Mutations in a minibinder against a Helicobacter phosphoribosyltransferase domain-containing protein

Target sequence, possibly one domain of the protein: MKKTIYYAYADFLDDMKALSARIEAEFGIPQAIVCIARGGMCMSHFLALKWNLRAESIYTINATSYADREAKHSLTLGEIPHIEQNRVLIVDEIVDSGRSLSAVMRSLNKAYPRDKFGKEFASAVIFQKSGASVVADFYVRENKEWIDFFWEVDMLDS

Starting binder, 68 residues: SRERERERERDQQILRDYQLFVELARGVAELFAPAGGQNAEAWAQIFAEAQQGHADFKERVERRAREQ

Predicted structure:
């Protein structure tokens, strides 16, 4: 199978500095973050500290992949939060198939239609898989390999 | 050997990174704790899982070192 690349904490720090600078320049400093859990956790913490965001400005959406019997796959989203802020960044660590990000963005646009709300949503990830059907608004790296992030419990299975 | 030394170095790098992840998760959980609610519960669970993952990985590393 394809090789696995380890994504270290030092890599994360460098990437977050670059990513945050680009977001600030092109989208503006977000007033809120929506974390797609659990992959977006480290990013959310870093960015919240950098942008001095209060706890009320950080939201979580769970995106759980469910493998049913017969190997069918489904995606379950947790509740869409009540978001008060208008400039909102959605974060996750990677876009692979794009299912989680696409589902979250659709749910947010449904909950906050632009004809009734003045919200702006942008998405940011660390890794954007080549050829994915969804492209995040901001990403740091393109990758085709499997990524073992330092925050995953099974990082050393080689 | 050189291969065993690389293995030990990789294990120690990952242990340090995992420790930093645990500290990061603690910080987020502490940020949400005063407000309570669904966000506080979700991040407390993430922190608990981070602590357990670190303990599990540390035990695996220590076991590997004893087998050398």
């Amino acid at each position: 199978m394809k090789k696995t690349i380890y994504y270290a904490y030092a890599d994360f720090l460098d990437d977050m500095k670059a990513l945050s600078a680009r977001i600030e320049a092109e989208f503006g400093i977000p007033q809120a973050i929506v974390c797609i859990a659990r992959g977006g956790m480290c990013m959310s913490h870093f960015l919240a500290l950098k942008w001095n965001l209060r706890a009320e400005s950080i939201y979580t959406i769970n995106a759980t992949s469910y493998a049913d019997r017969e190997a069918k796959h489904s995606l379950t989203l947790g509740e869409i939060p009540h978001i008060e802020q208008n400039r909102v960044l959605i974060v996750d660590e990677i876009v692979d198939s794009g299912r989680s990000l696409s589902a979250v963005m659709r749910s947010l646009n449904k909950a906050y239609p632009r004809d009734k709300f003045g919200k702006e949503f942008a998405s940011a990830v660390i890794f954007q898989k080549s050829g994915a059907s969804v492209v995040a608004d901001f990403y740091v790296r393109e990758n085709k390999e499997w990524i073992d992030f330092f925050w995953e419990v099974d990082m050393l299975d080689s | 050997s050189r291969e065993r030394e690389r293995e030990r170095e990789r294990d120690q790098q990952i242990l340090r990174d995992y420790q930093l992840f645990v500290e990061l998760a603690r910080g987020v959980a502490e940020l949400f704790a005063p407000a309570g609610g669904q966000n506080a519960e979700a991040w407390a669970q993430i922190f608990a899982e981070a602590q357990q993952g670190h303990a599990d990985f540390k035990e695996r590393v220590e076991r590997r070192a004893r087998e050398q």

All structures and binding changes here are computed predictions, not laboratory measurements.

Problem: What does Q38R do in the binder's second helix?

Solution: It scores below the starting design, which remains the running best. Binder Gln38 has no stable contact with the target, and the arginine variant cannot be placed reliably, so the contacts do not explain the drop.

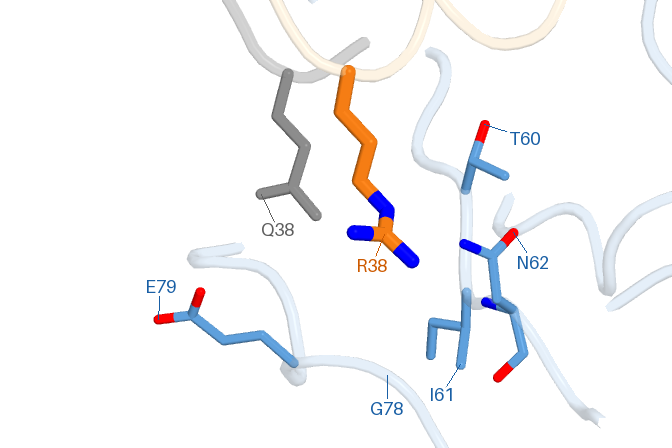
Q38R near target Thr60 and Asn62, with the old side chain gray, the new one orange and target residues blue. In every panel, a dashed line is a polar contact in that particular model; only those that persist from model to model count as bonds in the text.

Problem: How does L20D/L31F/F32N fare in the first helix?

Solution: Predicted affinity falls, and the set is dropped. Originally, binder Leu20 rests on target Tyr9, Leu31 on target Ala55, and Phe32 on target Ala55 and Ile58. The variant's binding mode is uncertain. Polar replacements may spoil hydrophobic packing, but no single mutation can be blamed.

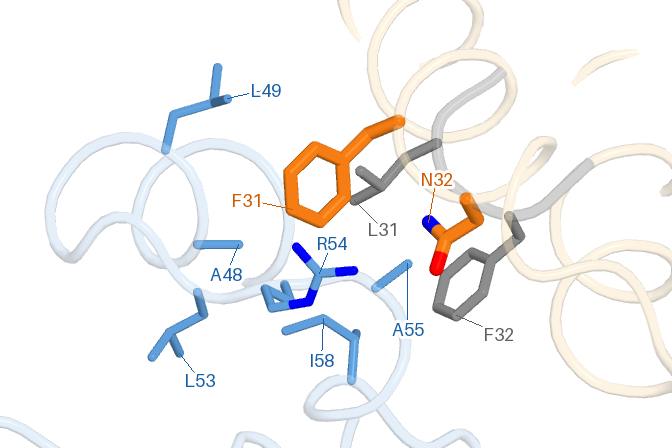
L31F and F32N beside target Ala55 and Ile58.

Problem: What follows from V28A in the first helix?

Solution: Predicted affinity rises sharply, making this the running best. Binder Val28 lies against target His45, and alanine keeps that contact. The smaller side chain may let the helices fit together more comfortably, and alanine also favors helix formation more than valine does.

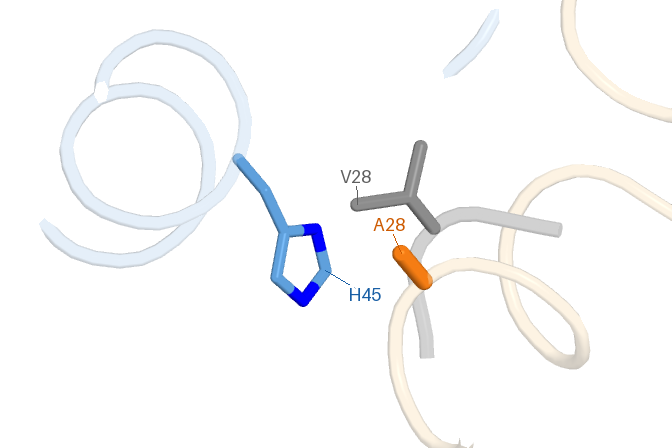
V28A beside target His45.

Problem: What is the effect of Q13A/Y18W/W43Y, spanning both helices?

Solution: The predicted effect is strongly negative, and none is kept. In the running best, binder Gln13, Tyr18 and Trp43 touch target Tyr6, Val153 and Met41, respectively. With these changed together and no dependable model of the complex, the cause stays unresolved.

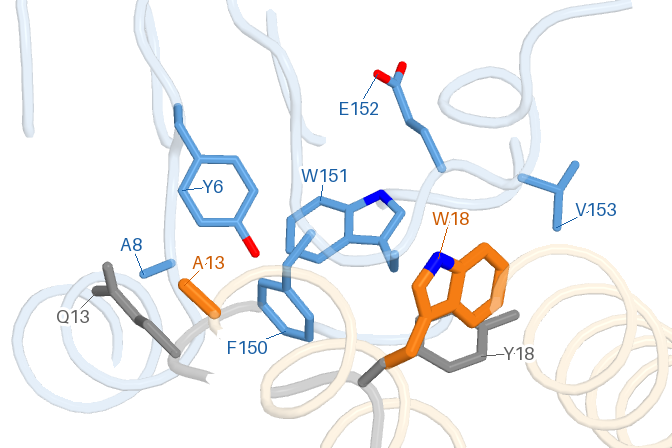
Y18W and Q13A with target Tyr6, Trp151 and Val153.

Problem: How does D17Y/Q38S/N39L compare with the running best?

Solution: It scores far below and is set aside. Binder Asp17 hydrogen-bonds to target Tyr6 and the backbone of Tyr9. Binder Asn39 bonds to target Thr60 and the backbone of Ile58, while binder Gln38 only grazes the surface. The variant has no trustworthy placement, and this round cannot separate the mutations.

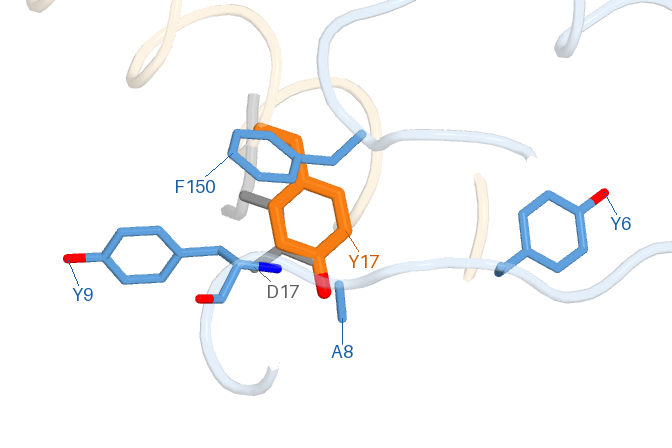
D17Y among target Tyr6, Ala8, Tyr9 and Phe150.

Problem: What does N39L do alone?

Solution: Predicted affinity is about level, so the running best stands. Leucine trades the hydrogen bonds to target Ile58 and Thr60 for packing against the same residues, while binder Leu24 and Leu31 lose touch with target Cys42 and Ala55, respectively. The new packing apparently offsets these losses.

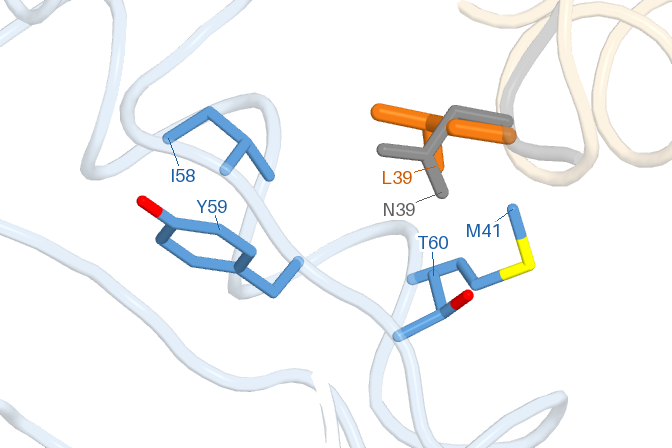
N39L beside target Ile58 and Thr60.

Problem: What about D17W in the first helix?

Solution: It is expected to hurt binding greatly and is discarded. Besides its hydrogen bonds, binder Asp17 fits against target Ala8, Tyr9 and Phe150. Tryptophan is probably too large here, and its side chain cannot accept those bonds, though no reliable structure confirms this explanation.

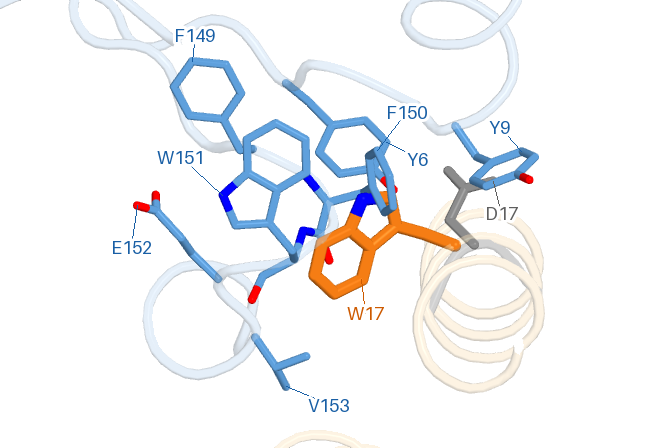
D17W laid onto the earlier design's pose, near target Tyr6, Tyr9 and Phe150.

Problem: How does N39D fare in the second helix?

Solution: It scores far below the running best. Aspartate keeps the hydrogen bond to target Thr60 but loses the one to the Ile58 backbone. Leucine loses that bond too without penalty, so the likelier trouble is a negative charge at the interface with no new packing to compensate.

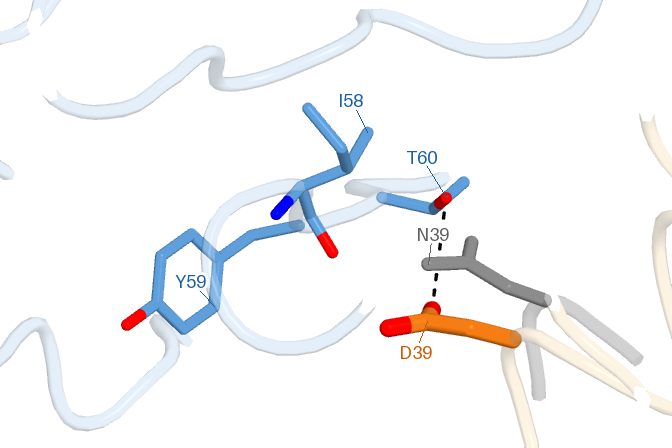
N39D beside target Ile58, Tyr59 and Thr60.

Problem: What happens with F32Y in the first helix?

Solution: It is predicted to boost binding and joins V28A in the running best. The ring still lies on target Ala55 and Ile58, and now also touches and hydrogen-bonds to target His45. This seems to outweigh the contacts lost between binder Leu24, Leu31 and Asn39 and, respectively, target Cys42, Ala55 and the Ile58 backbone.

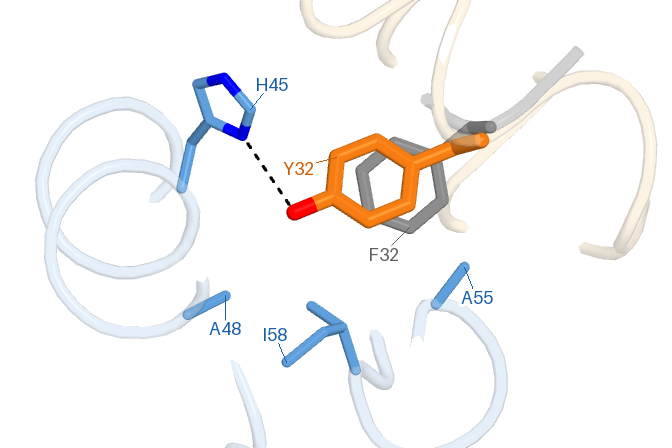
F32Y with target His45, Ala55 and Ile58.

Problem: What does I46D do in the second helix?

Solution: Predicted affinity falls, so isoleucine stays. Binder Ile46 sits against target Arg38 and Met41. Aspartate still touches the methionine and forms a salt bridge with the arginine, but that charge pair probably fails to repay the loss of hydrophobic surface.

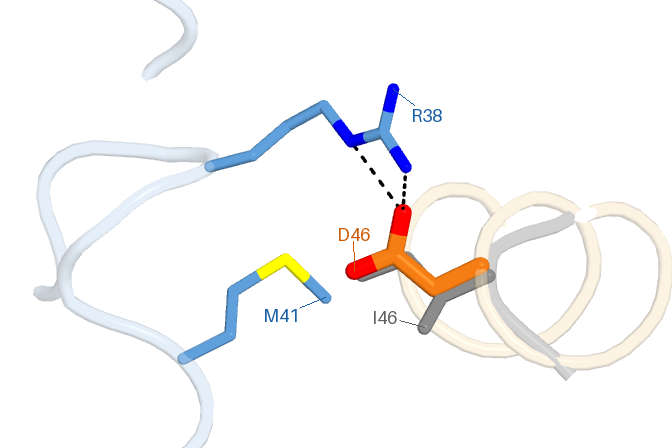
I46D beside target Arg38 and Met41.

Problem: How does Y18A/N39L/A42L compare?

Solution: It scores above the running best, and all three mutations carry forward. Binder Ala18 keeps target Val153 but gives up Trp151. Binder Leu39 stays on target Ile58 without bonding to Thr60. Binder Leu42 reaches target Arg38 and Thr60 as well as Met41, which alanine already touches. Elsewhere, binder Gln38 gains a hydrogen bond to target Thr60, and binder Trp43 meets target Cys42. Fuller packing along the second helix is a plausible reason, but the credit belongs to the set.

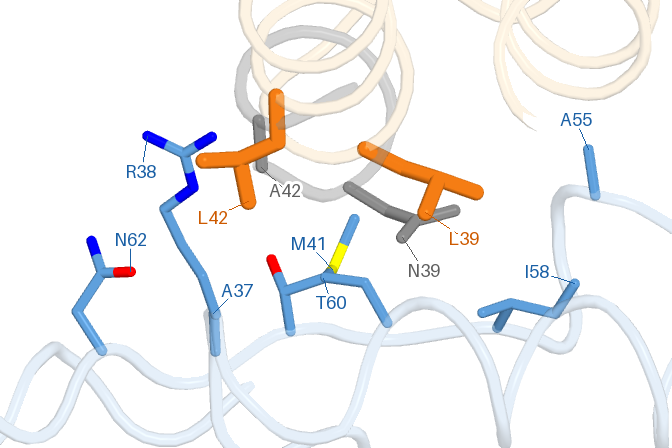
N39L and A42L with target Arg38, Met41, Ile58 and Thr60.

Problem: What comes of Q13L in the first helix?

Solution: The predicted effect is neutral, and it is not adopted. Glutamine and leucine both lean on target Tyr6, suggesting that extra hydrophobicity buys little here.

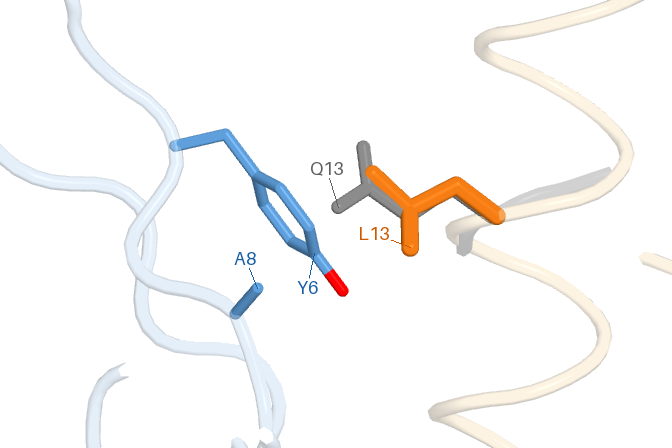
Q13L near target Tyr6 and Ala8.

Problem: What is the effect of F21I in the first helix?

Solution: It is predicted to diminish binding, so binder Phe21 remains. Isoleucine still meets target Phe150 and Trp151 but no longer reaches Cys42. Binder Tyr32 also parts from target His45, and binder Trp43 from target Cys42, suggesting that the phenyl ring helps seat the wider interface.

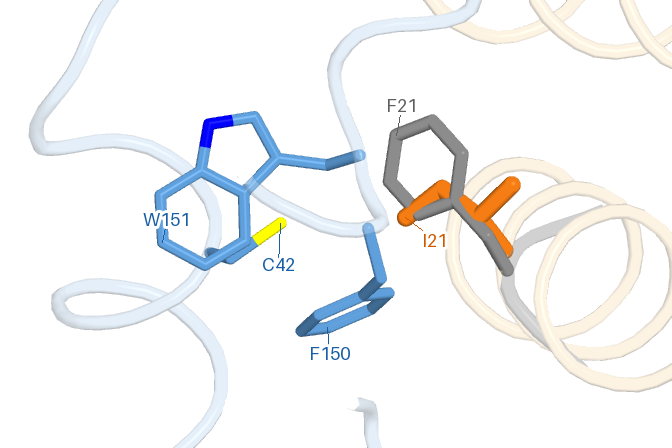
F21I with target Cys42, Phe150 and Trp151.

Problem: How does W43I fare in the second helix?

Solution: Predicted affinity falls steeply, and tryptophan stays. Binder Trp43 covers target Met41, Cys42 and His45, whereas isoleucine makes no lasting contact. Binder Tyr32 and Gln38 lose their hydrogen bonds to target His45 and Thr60, although binder Leu39 now touches that threonine. The short, branched side chain probably leaves a gap.

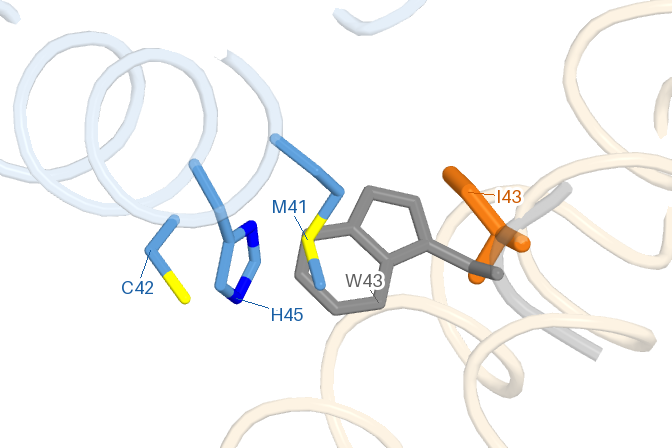
W43I with target Met41, Cys42 and His45.

Problem: What does D11L change in the first helix?

Solution: Predicted affinity hardly moves, and the running best stands. Neither aspartate nor leucine engages the target consistently, which probably explains the indifference.

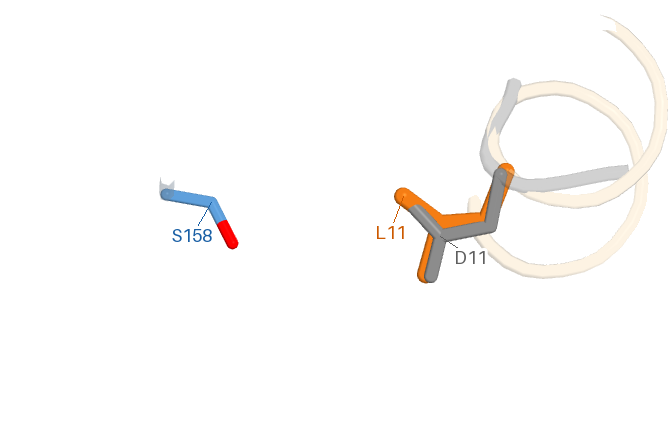
D11L with target Ser158.

Problem: What about Q13E?

Solution: It scores about level with the running best and is not kept. Glutamate preserves the contact with target Tyr6. A salt bridge appears between binder Arg64 and target Asp157, without any clear predicted benefit.

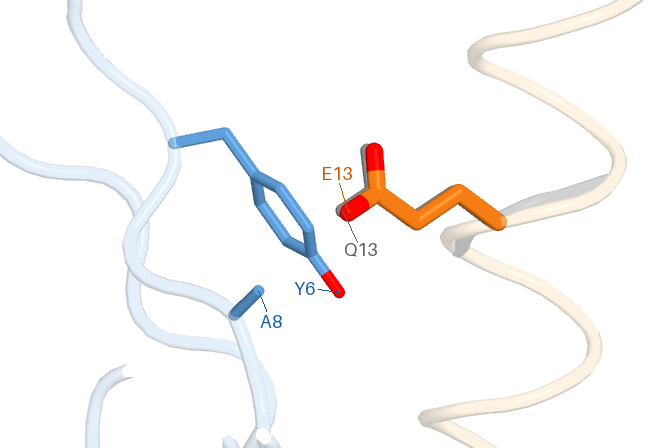
Q13E near target Tyr6 and Ala8.

Problem: What follows from R10Y/I14L/G27Q in the first helix?

Solution: Expected binding is essentially unchanged, and the set is left out. Binder Arg10 only brushes target Ser158, whereas tyrosine rests on target Tyr6. Binder Leu14 keeps isoleucine's contacts with target Tyr6 and Leu156 and adds Met155. Binder position 27 has no regular partner either way. Binder Ala18 and Phe57 lose target Val153, so gains and losses may cancel.

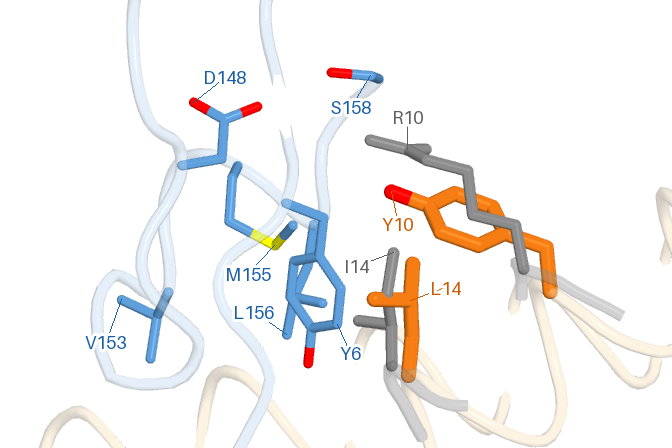
I14L and R10Y with target Tyr6, Met155, Leu156 and Ser158.

Problem: How does W43L compare?

Solution: The predicted effect is strongly negative, and it is discarded. Leucine holds on to target Met41 but misses Cys42 and His45, and the hydrogen bonds from binder Tyr32 and Gln38 again disappear. Together with W43I, this suggests that hydrophobicity alone cannot replace tryptophan's broad ring.

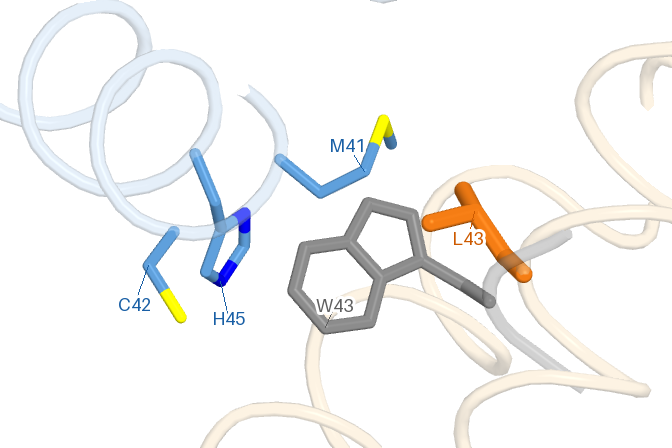
W43L with target Met41, Cys42 and His45.

The best design overall carries Y18A/V28A/F32Y/N39L/A42L and scores far above the start, with a confidently predicted interface. Its sequence is: SRERERERERDQQILRDAQLFVELARGAAELYAPAGGQLAELWAQIFAEAQQGHADFKERVERRAREQ

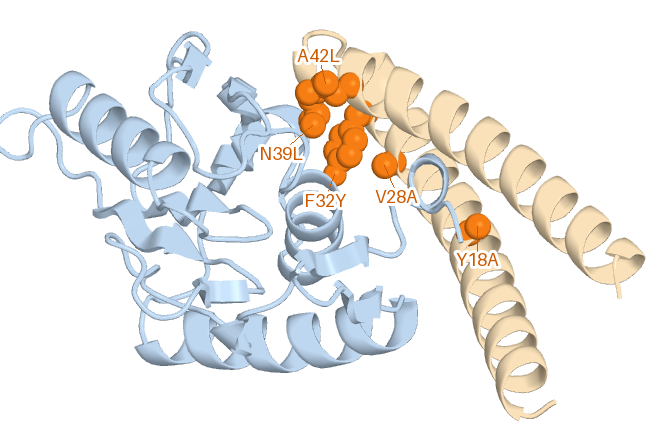
The final complex, with the target pale blue, the binder pale orange and side chains that differ from the start as orange spheres.

On the binder's first helix, the predictions favor a small hydrogen-bond acceptor, Asp17, facing target Tyr6 and the Tyr9 backbone, and an aromatic Phe21 against target Cys42, Phe150 and Trp151. Around target His45, they favor the binder's small Ala28 and hydrogen-bonding Tyr32.

On the second helix, they favor the large ring of Trp43 across target Met41, Cys42 and His45, and a hydrophobic Ile46 against target Arg38 and Met41. Binder Leu39 and Leu42, favored as a set with Ala18, extend the packing to target Ile58 and Thr60. Binder Glu49 forms a salt bridge with target Arg38, though its contribution is untested.

The predictions argue against tryptophan at binder position 17, isoleucine at 21, arginine at 38, aspartate at 39 or 46, and leucine or isoleucine at 43. Single mutations at binder positions 11 and 13 make little predicted difference.